Amino acid swaps in a nanobody modeled against an actinomycete tail fiber domain-containing protein

The surface that the binder covers is built mostly from loops, with small contributions from strands and helices, and it mixes aromatic, aliphatic and charged side chains. It belongs to a tail fiber domain-containing protein from Actinomycetes, and the sequence used may be only one domain of that protein. All structures and binding effects described here are computed, and none is measured.

Target sequence: MRGGRPIPVGANEVLERLATLPVSVWTYRFDHDSVRHMGPMAQDFAATFGLGSSDRTIALVDANGVCMASIQALNRRLVEVEAEVARLRAAQQEEDSNSGHVE

Starting binder, a 122-residue nanobody (VHH): EVQLQASGGGFVQPGGSLRLSCAASGAEFGIGLMGWFRQAPGKEREFVSAIYADGSGRHYYADSVKGRFTISRDNSKNTVYLQMNSLRAEDTATYYCAWEVPSSDGDGYEYWGQGTQVTVSS

Co-folded model of the target and the binder:
Amino acid sequence: MRGGRPIPVGANEVLERLATLPVSVWTYRFDHDSVRHMGPMAQDFAATFGLGSSDRTIALVDANGVCMASIQALNRRLVEVEAEVARLRAAQQEEDSNSGHVE
Amino acid sequence: EVQLQASGGGFVQPGGSLRLSCAASGAEFGIGLMGWFRQAPGKEREFVSAIYADGSGRHYYADSVKGRFTISRDNSKNTVYLQMNSLRAEDTATYYCAWEVPSSDGDGYEYWGQGTQVTVSS
């Protein structure tokens, strides 16, 4: 029974949830209307990820962590797409060689 | 539960100084805007100063206190301060600290501390 040890994160799941998170432009009520910010609402963030000590706050470490995990998932997806492109190009060259067969 | 506690008020002569503190418990300061407001008897609550909770250090003041008041934050103590110098009789009020978080509720989520009284009188 070890408390406090890290638990691995499912980065693809984080990315999938992030894709559903509403992101908006908003202003603070006791600030100038001309000062705009972009990001999620606290309730939406909490409902999407279940992170933080309250469903009415957003911890900076959690917002950053979600972004980091999502970037990792996106990078892995990019690497997979690049590998698939390379495979398809190799198959095309093989097909071209076979089609250009001479006797 | 998030709670804010304002402290540091008192009696002071004109020209004197006071330092107010606003400590948060139940969550670390995160995304949001930290502010000080004040309300004198018979008047509407008015903005005094604000500082961003994102660590940028961006801050601003109402014109009436600019140059006399300084807002600051101690990340290690989860606390925001308001240093009030060159105090005047018109600064007499109950001072409240607040933390505004982006929220989809109609009024948004604003956490308010209990007020601390500042009285500037000869």

Residues are numbered sequentially along each chain, not by an antibody scheme. Each mutant is made from the running best, initially the starting binder, and is compared with it.

1. The I31T/V101W mutant is examined for binding to the target, and the predicted result is a loss relative to the running best. The swaps put a small polar residue in CDR1 and a bulky aromatic one in CDR3. Neither parent nor mutant can be placed reliably on the target, so no contact explains the loss.

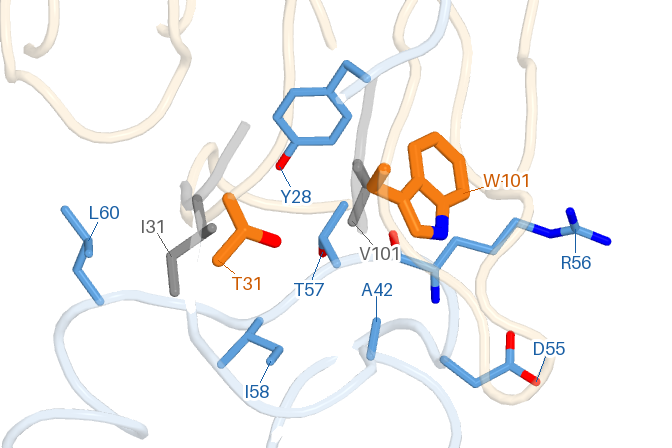
Close-up of I31T/V101W with target Tyr28, Ala42, Arg56 and Ile58, showing old side chains in gray, new ones in orange and target residues in blue. Throughout, dashed lines are the polar contacts of just the one model drawn; the text goes by what most predictions agree on, which may be fewer bonds.

2. I31E, compared with the running best, is predicted to reduce affinity for the target. This CDR1 swap replaces a hydrocarbon side chain with a carboxylate, which is costly to bury. That cost is only a possible cause, since the binding mode remains uncertain.

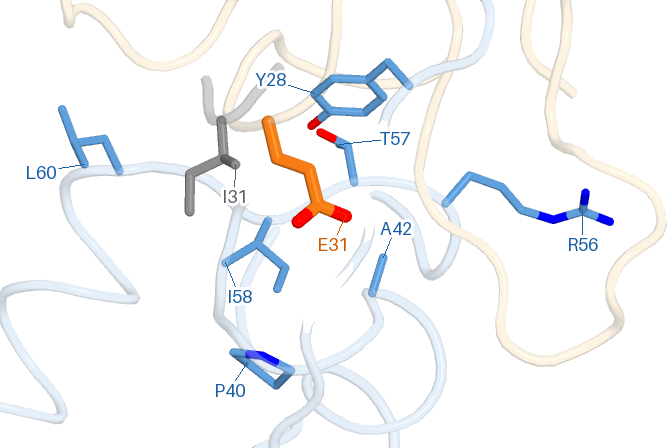
I31E with target Tyr28, Arg56, Ile58 and Leu60.

3. The binder carrying Y52S/A98P/Y109P underperforms the running best in modeled binding. It gives up aromatic rings in CDR2 and CDR3 and gains prolines that restrict the CDR3 backbone. With no dependable model of the complex, these effects cannot be separated.

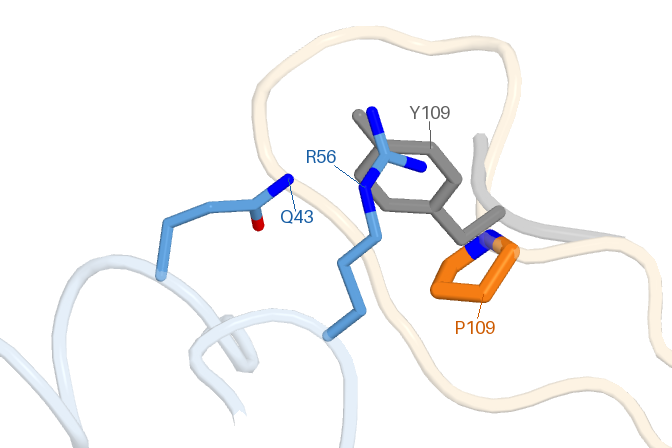
Y109P with target Gln43 and Arg56.

4. Modeling suggests that, upon I31T, the binder retains its affinity for the target. Threonine keeps the branched shape of isoleucine, although the placement is still unresolved. The loss in mutant 1 therefore probably involves binder Trp101, alone or together with Thr31.

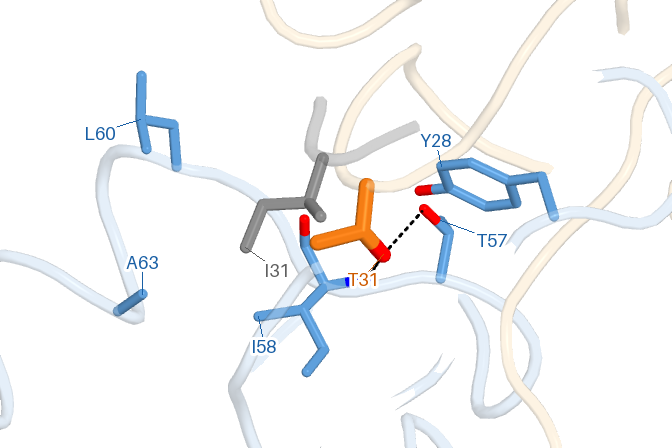
I31T with target Tyr28, Thr57, Ile58 and Leu60.

5. For the L33I/E110D mutant, the computed result is parity with the running best. Both swaps are conservative, moving a branch point in CDR1 and shortening an acidic side chain in CDR3. No trustworthy interface emerges.

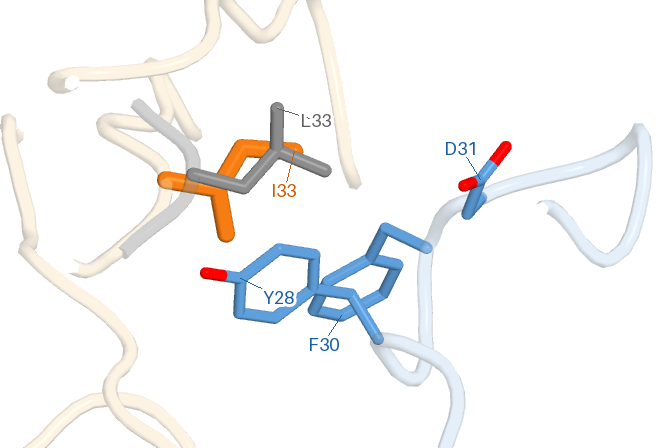
L33I with target Tyr28, Phe30 and Asp31.

6. I31T/Y109S is predicted to preserve affinity for the target. This time contacts can be assigned: binder Thr31 hydrogen-bonds to target Thr57, and it lies against target Ile58 while bonding to that residue's backbone. Binder Ser109, in CDR3, has no consistent partner. The better-defined placement brings no clear advantage, and the starting binder is kept.

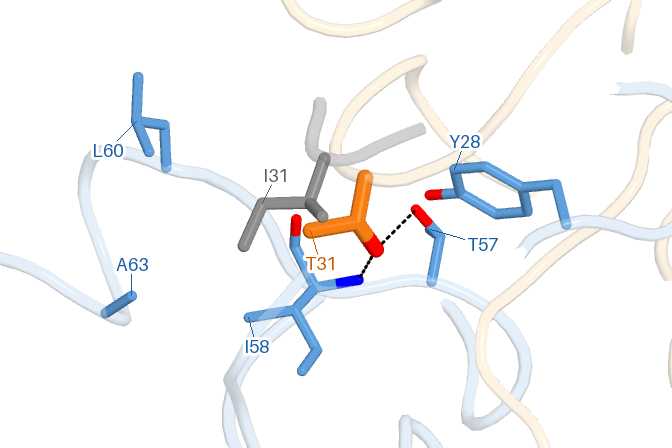
I31T with target Tyr28, Thr57, Ile58 and Leu60.

7. With P102I, the binder falls behind the running best in predicted binding. Removing this proline frees the CDR3 backbone and may disfavor a useful loop shape, but the complex is too uncertain to confirm this.

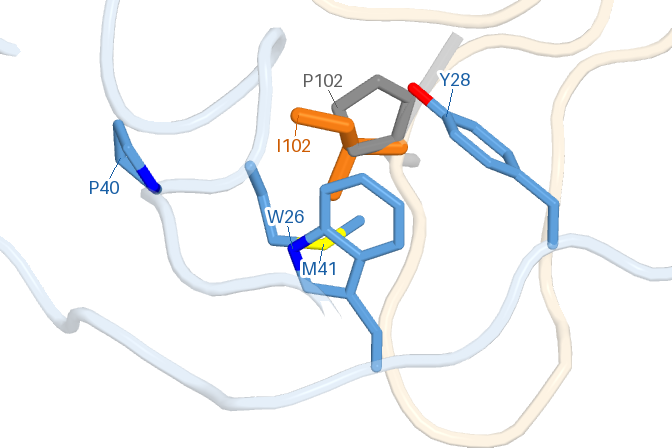
P102I with target Trp26, Tyr28, Pro40 and Met41.

8. Modeling suggests that, upon V101W/E110D, the binder loses affinity for the target. Both swaps lie in CDR3, and again there are no reliable contacts to interpret. As in mutant 1, a combination containing binder Trp101 fares poorly in the starting background.

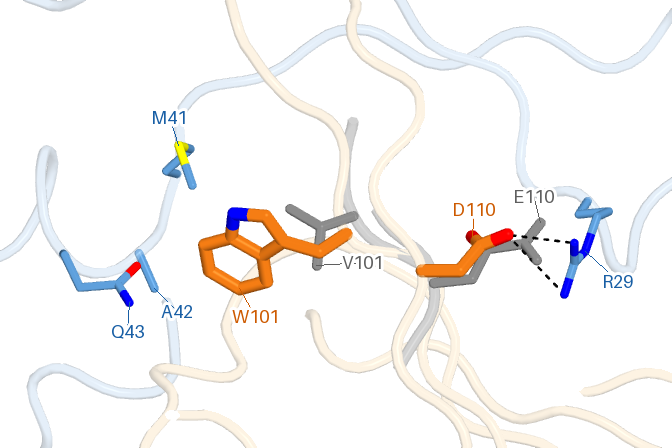
V101W/E110D with target Arg29, Met41, Ala42 and Gln43, with the old binder laid onto the new pose.

9. For G35E/A53S/E100M, the predicted result is a loss relative to the running best. The swaps add a charge at a CDR1 glycine, add a hydroxyl in CDR2 and remove a charge from CDR3. The unsettled model does not show which matters.

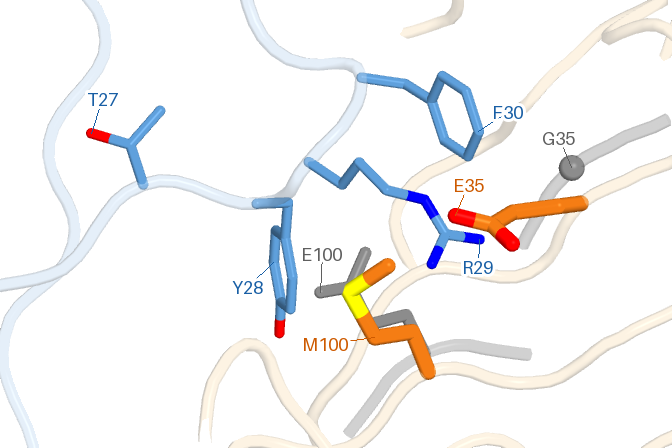
E100M and G35E with target Tyr28, Arg29 and Phe30.

10. Y109S/E110D/Y111I, compared with the running best, is predicted to enhance affinity greatly. The binder now adopts a defined position, with its Asp110 forming a salt bridge to target Arg29 and its Ile111 resting against target Arg56. Binder Ser109 only grazes these arginines. Replacing bulky tyrosines may let this end of CDR3 settle against the target. Y109S and E110D gave no gain in earlier combinations, but Y111I is never tested alone, so the credit belongs to the set. All three swaps are carried forward.

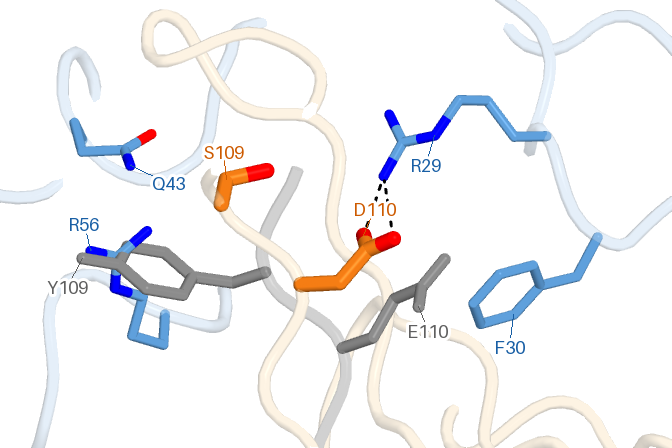
Y109S and E110D with target Arg29, Phe30, Gln43 and Arg56.

11. The binder carrying G30Y/R58N/I111L falls far short of the running best in modeled binding. In the parent, CDR1 Gly30 lightly touches target Thr57 and Ile58, CDR2 Arg58 pairs with target Asp31 and leans on target Val35, and Ile111 meets target Arg56. The mutant has no well-defined placement. Crowding by the new tyrosine, loss of the salt bridge and the altered shape at position 111 are all plausible causes.

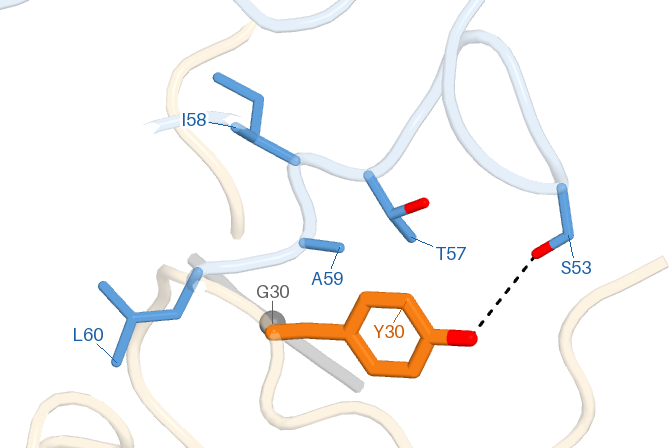
G30Y with target Ser53, Thr57, Ile58 and Leu60.

12. Modeling suggests that, upon E100F/D105N, the binder loses much of its affinity. In the parent's CDR3, Glu100 lies along target Tyr28, Arg29 and Phe30, hydrogen-bonds to the backbone of the latter two and forms a salt bridge with Arg29. Binder Asp105 hydrogen-bonds to target Gln43. The mutant can no longer be positioned with confidence. Phenylalanine cannot supply the polar bonds of glutamate, which is a likely cause, though D105N may contribute.

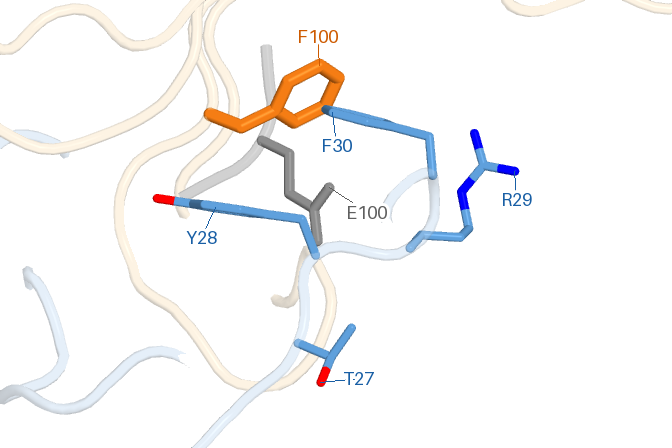
E100F with target Tyr28, Arg29 and Phe30.

13. For V101W alone, the predicted result is a gain over the running best. Binder Val101 contacts target Arg56, and the larger indole keeps that contact while also reaching target Ala42. Binder Ser109 gains a hydrogen bond to target Arg29, whereas binder Glu100 and Asp107 lose their salt bridges to it and Asp105 releases target Gln43. The broader packing apparently outweighs these losses. Given mutants 1 and 8, tryptophan may help only once the rest of CDR3 is seated. The swap is carried forward.

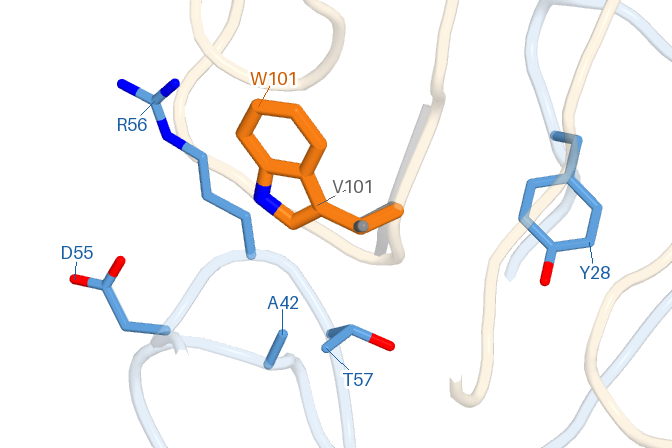
V101W with target Tyr28, Ala42, Arg56 and Thr57.

14. L33I/D110E/I111Y is predicted to reduce affinity sharply. In the parent, binder Leu33 sits against target Tyr28 and Phe30, Asp110 engages target Arg29 and Phe30, and Ile111 contacts target Arg56. The mutant loses its defined binding mode. Undoing two swaps from mutant 10 may be responsible, but L33I could also matter now that the leucine has aromatic partners.

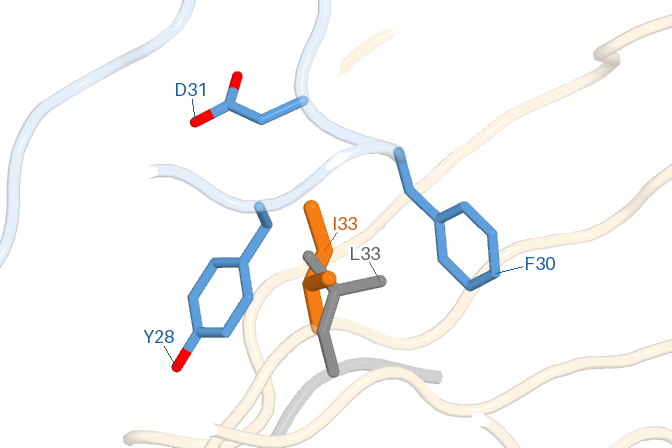
L33I with target Tyr28, Phe30 and Asp31.

15. The binder carrying G32A/G108H outperforms the running best in modeled binding. In CDR1, Ala32 keeps the backbone hydrogen bond that glycine makes to target Tyr28. In CDR3, His108 hydrogen-bonds to target Arg56, where glycine has no lasting contact. Binder Ile31 also gains contact with target Trp26, and binder Trp101 and Ser103 bond to target Gln43, while binder Gly30 loses a backbone bond to target Thr57. The new bonds and stiffer loops may both help, and neither swap is isolated. Both are carried forward.

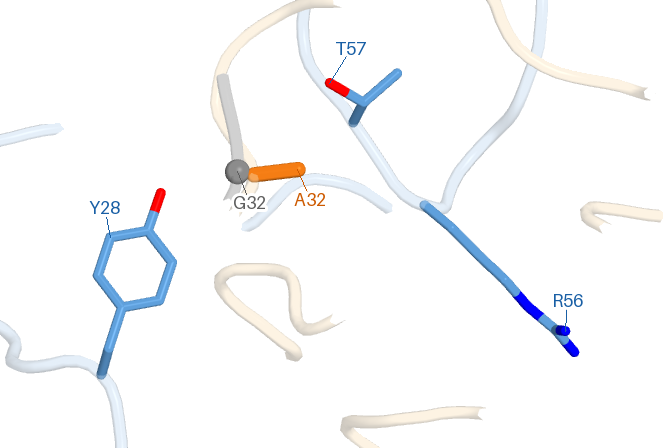
G32A with target Tyr28, Arg56 and Thr57.

16. Modeling suggests that, upon A27L/S109Q, the binder loses affinity. CDR1 Ala27 skims target Ser53, Ser54 and Thr57, and leucine makes similarly marginal contact with Ser54 and Arg56. Binder Gln109 lies more fully against target Arg29 than serine does, but binder Glu28 loses its backbone hydrogen bond to target Ser53. The added bulk may nudge CDR1 out of place. The swaps are not kept.

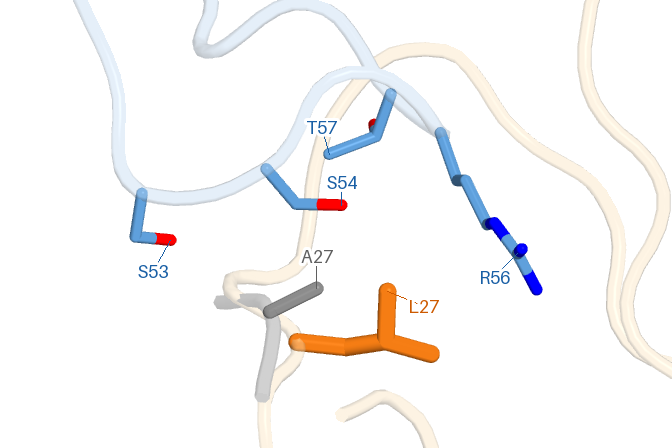
A27L with target Ser53, Ser54, Arg56 and Thr57.

17. For A98V, the computed result is parity with the running best. At the base of CDR3, both alanine and valine contact target Phe30. Binder Ser103 and Ser104 lose hydrogen bonds to target Gln43, which may offset any benefit of the larger side chain. Alanine is retained.

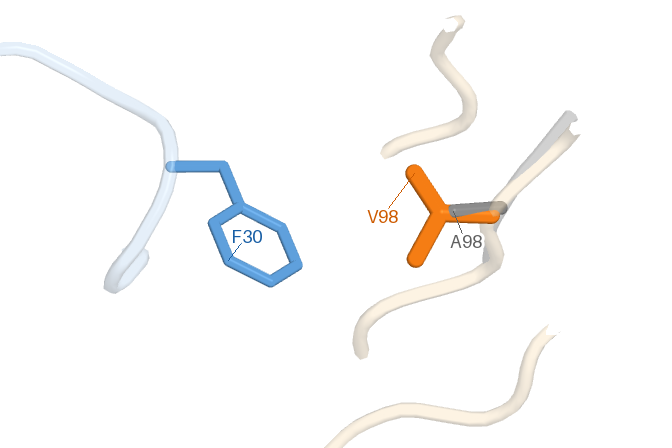
A98V with target Phe30.

The best design overall is mutant 15, which carries G32A/V101W/G108H/Y109S/E110D/Y111I. It is predicted to bind far better than the starting binder, and its interface is modeled with confidence.

Final sequence: EVQLQASGGGFVQPGGSLRLSCAASGAEFGIALMGWFRQAPGKEREFVSAIYADGSGRHYYADSVKGRFTISRDNSKNTVYLQMNSLRAEDTATYYCAWEWPSSDGDHSDIWGQGTQVTVSS

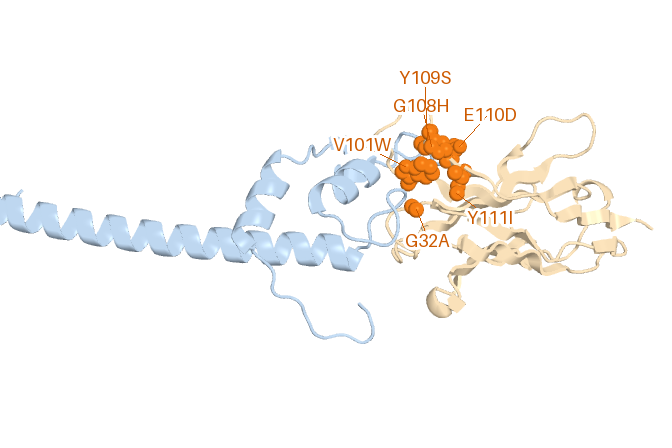
The whole final complex, with the target in pale blue, the binder in pale orange and the side chains that differ from the start as orange spheres.

The predictions favor a binder that surrounds target Tyr28 and Phe30 with nonpolar surface, supplied here by Leu33, Ala98 and the framework residues Phe37 and Trp112. They favor complementary polar groups nearby: Asp110 for target Arg29, Glu100 for the backbone of that loop, Arg58 for target Asp31, and Tyr52 for target Asp31 and His37. Target Arg56 is best met by an aromatic side chain at binder position 101 and a hydrogen-bonding one at 108, in a CDR3 that also carries Ser109 and Ile111. Binder Ile31 provides an aliphatic side chain for target Trp26, Ile58 and Leu60, while Pro102 contacts target Trp26 and Met41, and Ser103 and Ser104 bond to target Gln43.

The predictions disfavor glutamate at binder position 31 and isoleucine in place of Pro102, both tested only in the starting background. On the weaker evidence of combined swaps, they also disfavor added bulk at positions 27 and 30, removal of the charges at 58 and 100, and a return to Glu110 and Tyr111.